# Designing a minibinder for a bacterial cupin protein

The target is a bacterial (S)-ureidoglycine aminohydrolase cupin domain-containing protein, or possibly one domain of it. Its binding site spans several strands, neighbouring loops and a short stretch of helix.

Target sequence: MKTLNDWVLLNQHAVSPTPLTPPAERIKAGNPEQTLWNHYSDPSQQFHVGFWACEPGRWAIHYTEHEYCQLLEGDVVIHDSLGGQLALKPGDQFVIPAGFVGQWETLTPCRKVYVIFEPATT

Starting 66-residue minibinder: DTSHYPPKDQEFMRIAEETLRMLFSRLRAVEESPEGNSPAGQAAIARLKSAIEEVGTALFVVRLLR

Backbone model:
């Protein structure tokens, strides 16, 4: 039986940060060093909730999972594979669907909250 | 589809996913057995859950390098 003691509050200091960097071959510009604070993963390891931050840079992305995001800080431009562009600003909410191919460009240091669903492989 | 990841990451993700499936299967087997209620069974359940979390975290981090 779950109680309120099992709830996960997303307090800034509740988890230790994990540094990330895109593979060098995907980086198009800058040095987009990332930081991850993953607060929750469900027992099946398919549902993840946390925060992510990134320094200015631009790199190629290809999503295999569905991701809800709210941009909390920074200015971002998303580029798709057909030359489309989308400017994102603090407060914007969006879903990146599995199968998206494009580029993430961080113009100023950014931070977002995420909810990720990774589909099962079966 | 993971074909866009570097080959080393593709192999790691394949192995990690298989490892998770095996750990979940073993966890369910212990939880559903009479031994699951014993002190040894509870210790095994705790270790299996810890392994799942560690492998799951590593897999998640590699997937984020997408």
């Amino acid at each position: 039986m779950k109680t309120l003691n099992d709830w996960v509050l997303l307090n800034q200091h509740a988890v230790s940060p994990t540094p990330l960097t895109p593979p060098a071959e995907r980086i198009k510009a800058g040095n987009p060093e990332q930081t991850l604070w993953n607060h929750y993963s469900d027992p099946s390891q398919q549902f993840h909730v946390g925060f992510w931050a990134c320094e200015p840079g631009r790199w190629a992305i290809h999503y295999t999972e569905h991701e809800y995001c709210q941009l909390l800080e920074g200015d971002v431009v998303i580029h798709d594979s057909l030359g489309g562009q989308l400017a994102l600003k603090p407060g914007d909410q969006f879903v990146i669907p599995a199968g998206f191919v494009g580029q993430w460009e961080t113009l100023t240091p950014c931070r977002k909250v995420y909810v990720i669903f990774e589909p099962a492989t079966t | 589809d993971t074909s866009h990841y570097p080959p080393k990451d593709q192999e790691f993700m394949r192995i990690a996913e298989e490892t998770l499936r095996m750990l979940f299967s073993r966890l369910r087997a212990v939880e559903e057995s009479p031994e699951g209620n014993s002190p040894a069974g509870q210790a095994a359940i705790a270790r299996l859950k810890s392994a799942i979390e560690e492998v799951g975290t590593a897999l998640f981090v590699v997937r984020l390098l997408r």

All structures and binding effects here come from computation, not measurement. Each trial makes substitutions in the working design, the best binder so far, and is compared with it.

## The binder's opening loop and two helices

Trial 1. How does predicted binding shift, if at all, with H4L/R21H?

Result: It shifts downward. Binder H4 hydrogen-bonds to target H62, which a leucine side chain cannot do, while binder R21 only grazes the target. The variant has no reliable pose, so this explanation is tentative.

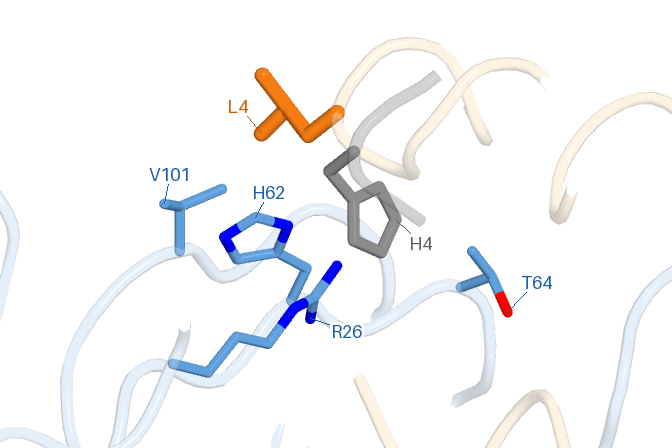
H4L near target R26, H62 and T64, with the old side chain gray, the new one orange and target residues blue. Each close-up shows one of several predicted models, with close polar atoms joined by dashes; the description keeps to bonds found in a majority of the models.

Trial 2. Before D1S/F24R is ordered, is it expected to hurt binding?

Result: Yes, predicted binding suffers. Binder D1 makes little contact, but F24 rests on target P43 and S44. A charge may suit that patch poorly, though the variant's placement is uncertain.

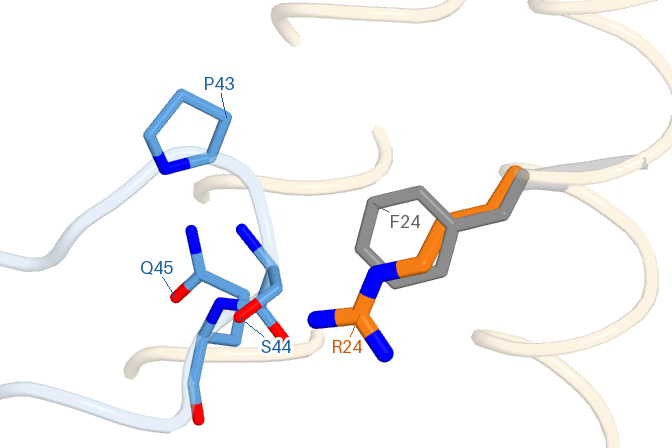
F24R, laid onto the earlier design's pose, beside target P43, S44 and Q45.

Trial 3. Which is predicted to bind more tightly, G36R/T57F or the working design?

Result: The variant, by far, and both substitutions carry forward. Binder T57 only brushed target Q45, whereas F57 lies against target T18, L36 and N38. Binder position 36 makes no lasting contact either way. The ring plausibly helps by covering strand surface, though it is not tested alone.

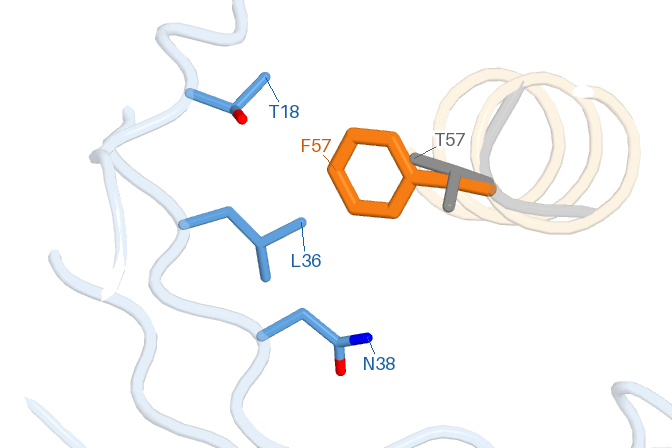
T57F with target T18, L36 and N38.

Trial 4. Is H4F/Y5K/A51Q/L65K modelled to bind more tightly or more loosely?

Result: Much more loosely. Binder F4 leans on target R26, giving up histidine's hydrogen bonds to target H62, and binder K65 loses leucine's packing against target L20. Either loss could matter, while binder positions 5 and 51 make little or no contact.

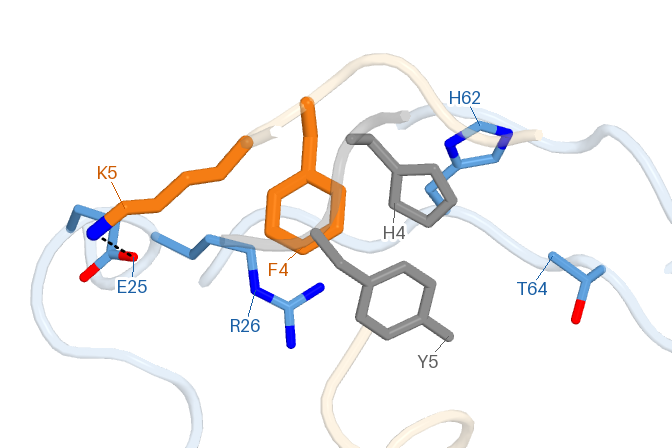
H4F/Y5K among target E25, R26, H62 and T64.

## The target's strand face and adjoining loop

Trial 5. Should L64F/L65R go into affinity maturation?

Result: Yes; it boosts predicted binding and joins the working design. Binder F64 keeps leucine's contacts with target L20 and L36 and also reaches W52, Y114 and I116. Binder R65 trades target L20 for packing on P23 and a hydrogen bond to the T21 backbone. Either substitution could supply the gain.

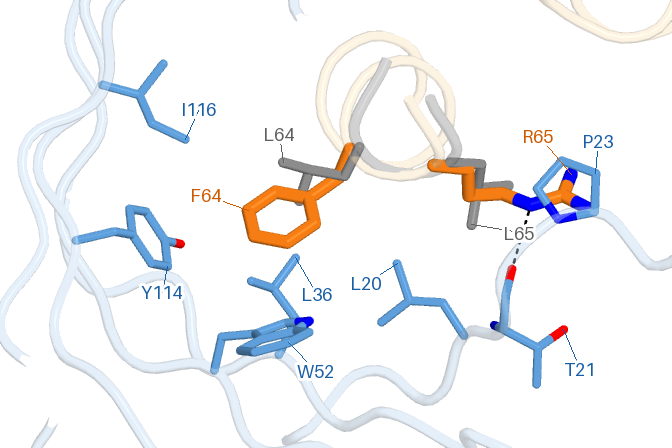
L64F/L65R with target L20, T21, P23, L36, W52, Y114 and I116.

Trial 6. Which way, if any, does R63T/F64H move computed binding?

Result: Sharply downward. Binder T63 loses arginine's contact with target E118. Binder H64 hydrogen-bonds to target E65 but keeps only I116 of phenylalanine's packing partners, suggesting that a polar ring suits this hydrophobic pocket poorly.

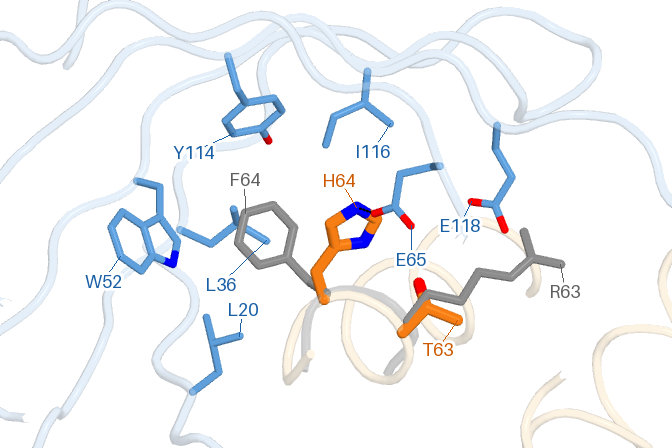
R63T/F64H with target L20, L36, E65, I116 and E118.

Trial 7. Before F24W/F60L goes on the order sheet, does it hurt predicted binding?

Result: Yes, it does. Binder W24 adds a hydrogen bond to the target P43 backbone. However, binder L60 keeps only target N38 and H48, losing L36, Y114 and I116. The lost hydrophobic packing may outweigh the new bond.

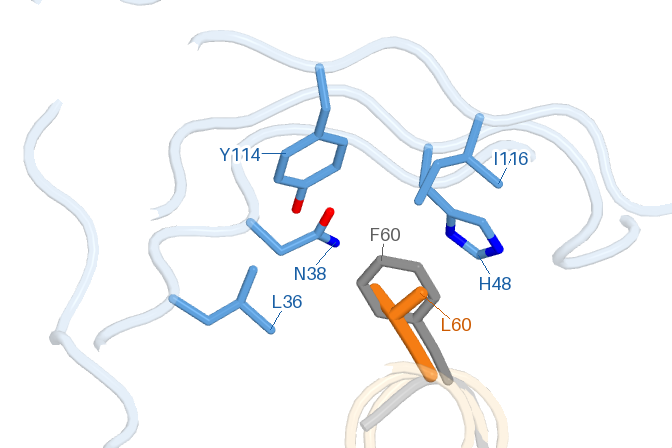
F60L with target L36, N38, H48, Y114 and I116.

Trial 8. Compare F24T/I52N with the working design: which has the tighter predicted binding?

Result: The working design, by a wide margin. Binder T24 loses phenylalanine's contact with target S44, and binder N52 exchanges packing on target Q45 for a hydrogen bond to the P43 backbone. Small polar groups seem poor replacements for nonpolar cover over this loop.

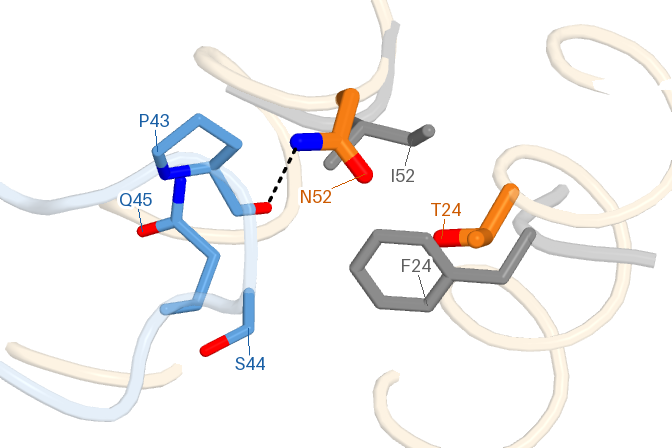
F24T/I52N beside target P43, S44 and Q45.

## Around the binder's C-terminal end

Trial 9. Does R63H/R66D belong in affinity maturation?

Result: No; it severely undermines predicted binding. Binder R66 forms salt bridges with target E65 and E67 and a hydrogen bond with Y63. Aspartate loses all of these, probably in part because like charges repel. Binder H63 also exchanges target E118 for a hydrogen bond to T64.

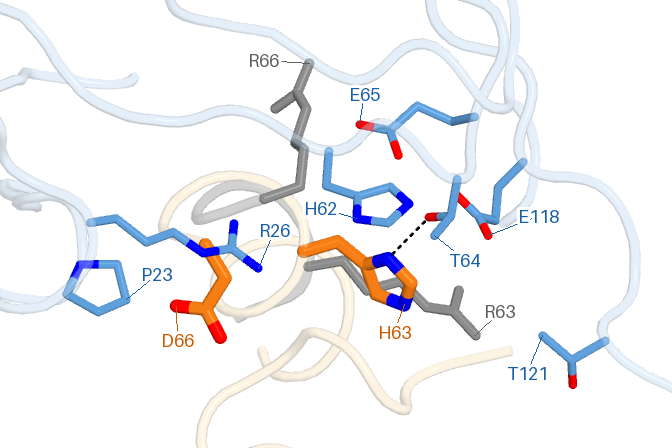
R63H/R66D with target R26, T64, E65 and E118.

Trial 10. Is H4D/F64V expected to bind more tightly or more loosely?

Result: More loosely. Binder D4 gains a salt bridge with target R26 and still bonds to H62, though no longer to its backbone. Binder V64 merely skims the pocket that phenylalanine filled, so valine may be too short.

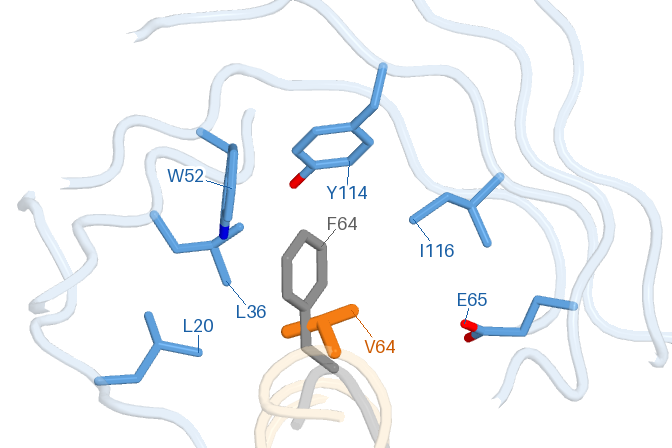
F64V with target L20, L36, W52, Y114 and I116.

Trial 11. How does modelled binding respond to R65L/R66D?

Result: It falls steeply. Binder L65 returns to target L20, giving up T21 and P23. Binder D66 finds a salt bridge with target R26, apparently too little to replace arginine's bridges to target E65 and E67.

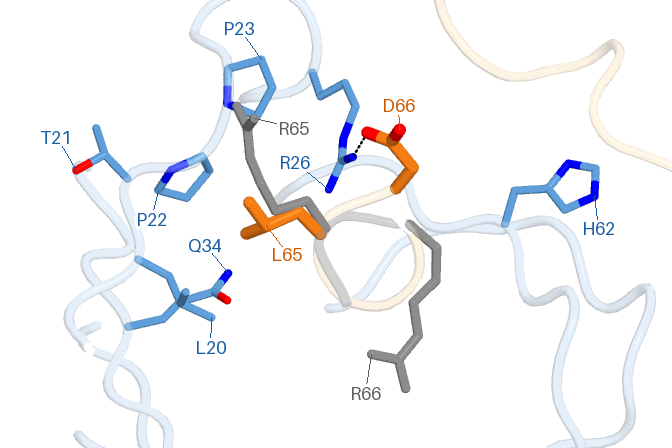
R65L/R66D with target L20, T21, P23, R26 and H62.

Trial 12. Before F60P/R65L is ordered, is it predicted to harm binding?

Result: Yes, badly. No dependable pose emerges, so the new contacts are unknown. Proline removes binder F60's ring from the target's strands and probably distorts the second helix, while leucine lacks binder R65's hydrogen-bonding side chain.

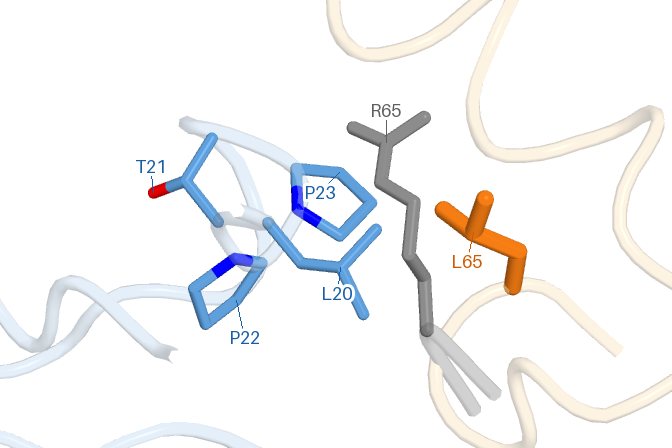
R65L near target L20, T21, P22 and P23.

Trial 13. Between F64M/R66Y and the working design, which is computed to bind more tightly?

Result: The working design. Binder M64 retains only target L36 and I116. Binder Y66 settles against target P23 and R26 without arginine's salt bridges. Reduced packing and lost charge pairing may both contribute.

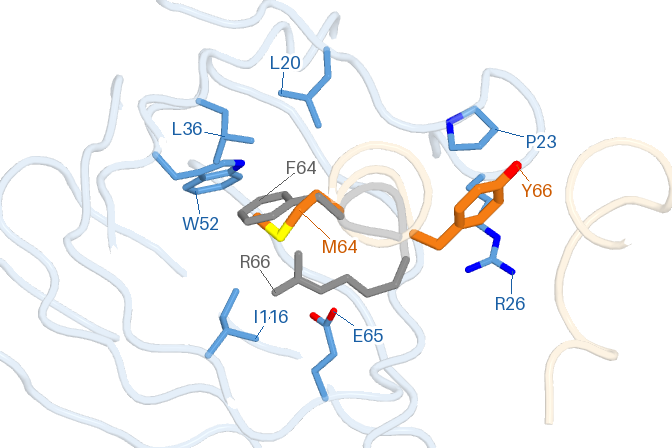
F64M/R66Y with target P23, R26, L36, E65 and I116.

Trial 14. Does R21I/R66W tighten or loosen predicted binding?

Result: It loosens it greatly. Binder position 21 has little contact to lose. Binder W66 rests on target P23 and R26, leaving Y63, E65 and E67, which suggests that bulk cannot replace arginine's charge and hydrogen bonds.

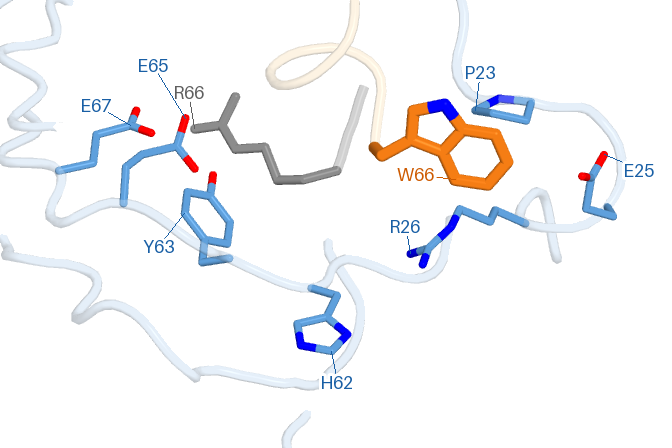
R66W with target P23, R26, Y63, E65 and E67.

## The helix surfaces and interface rim

Trial 15. Should R21P/F57W enter affinity maturation?

Result: No; predicted binding is much weaker. Binder W57 packs against target T18 and N38, which F57 touches only lightly in the working design, so these contacts do not explain the drop. Binder P21 makes no lasting contact but may disrupt the first helix.

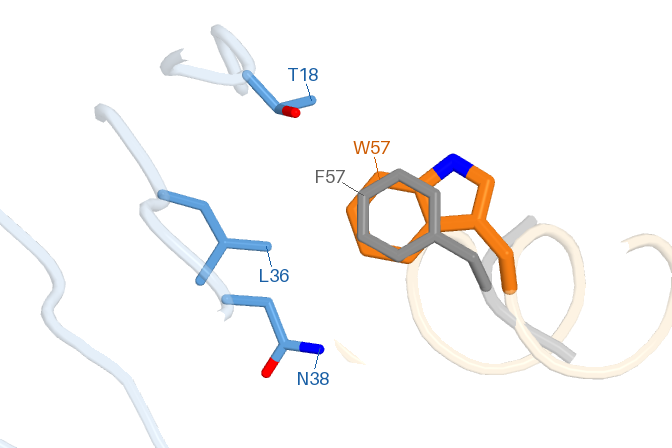
F57W with target T18, L36 and N38.

Trial 16. Is P7K/K8A/R47E/F64L predicted to bind more tightly or more loosely?

Result: More tightly, and all four substitutions carry forward. Binder L64 keeps only target L20 and L36, while binder F57 settles onto target N38. Binder positions 7, 8 and 47 have no stable target contact before or after. The contacts leave this gain largely unexplained, and no single substitution can take the credit.

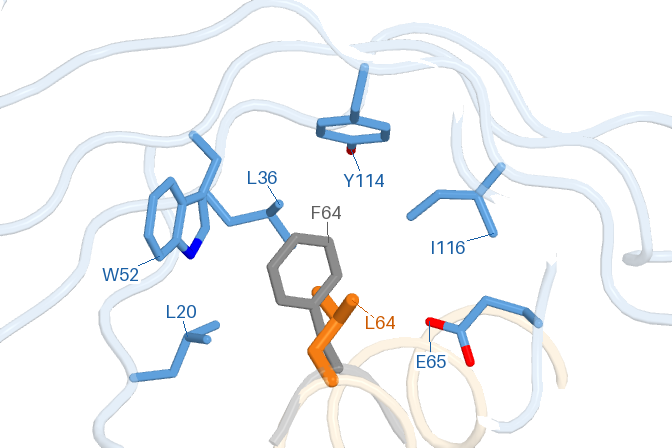
F64L with target L20, L36, W52, Y114 and I116.

Trial 17. What shift in computed binding, if any, comes with F24W/I52M?

Result: A large downward one. Binder W24 covers target P43 and S44 as phenylalanine did, but binder M52 only grazes target Q45, where isoleucine packed. Binder F57 also loses target N38. The fit against the loop may depend on shape as well as hydrophobicity.

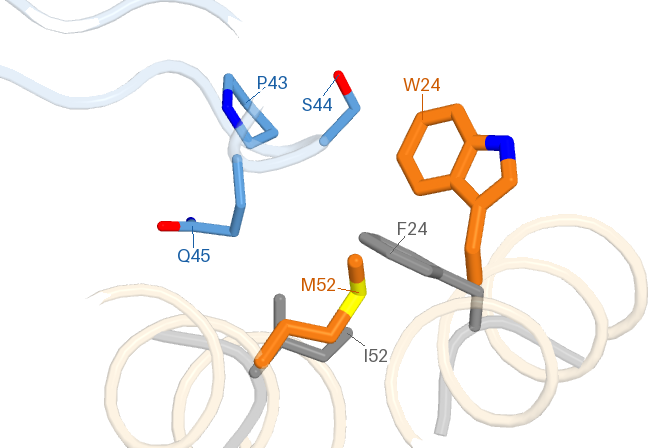
F24W/I52M beside target P43, S44 and Q45.

Trial 18. Before P6D/R66N goes on the order sheet, is binding expected to suffer?

Result: Yes, greatly. Binder N66 keeps a backbone hydrogen bond to target R26 but loses the salt bridges. Binder D6 still touches target P23, yet brings a negative charge near target E25, which may add repulsion.

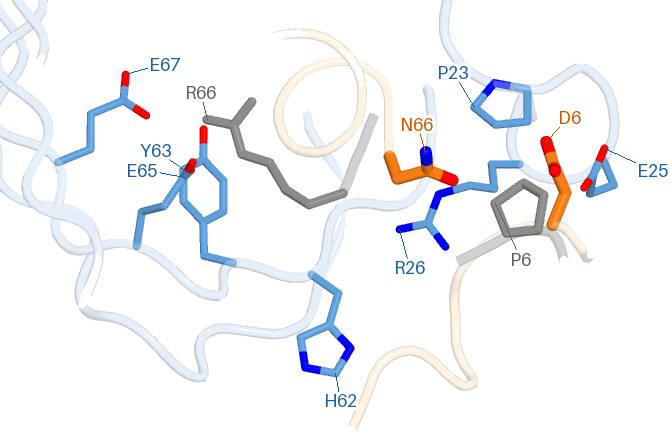
P6D/R66N with target P23, E25, R26, E65 and E67.

## The whole interface

The best design comes from trial 16 and is predicted to bind far better than the start, with a confidently modelled interface. It carries P7K/K8A/G36R/R47E/T57F/L65R, with position 64 back at leucine.

Final sequence: DTSHYPKADQEFMRIAEETLRMLFSRLRAVEESPERNSPAGQAAIAELKSAIEEVGFALFVVRLRR

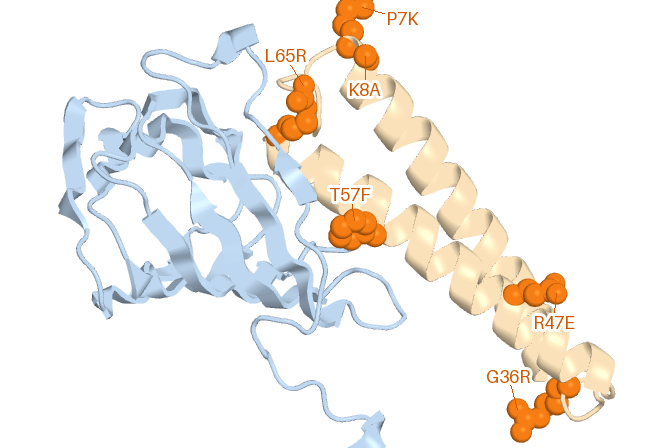
The final complex, with the target pale blue, the binder pale orange and side chains that differ from the start as orange spheres.

Because every trial combines substitutions, the preferences at single positions are inferences. On the target's strand face, the predictions favor phenylalanine at binder positions 57 and 60, with leucine or phenylalanine at 64. Against the target's P43 to Q45 loop, they favor the nonpolar shapes of binder F24 and I52.

Around this packing, they favor specific polar partners: binder H4 at target H62, binder R63 at target E118, and binder R65 at target T21 and P23. Binder R66, paired with target E65 and E67, has the most repeated support, since every variant replacing it is predicted to bind worse.

The predictions argue against losing that terminal arginine, placing proline within either helix, and exchanging the packing residues for short or polar ones, even when a new hydrogen bond forms.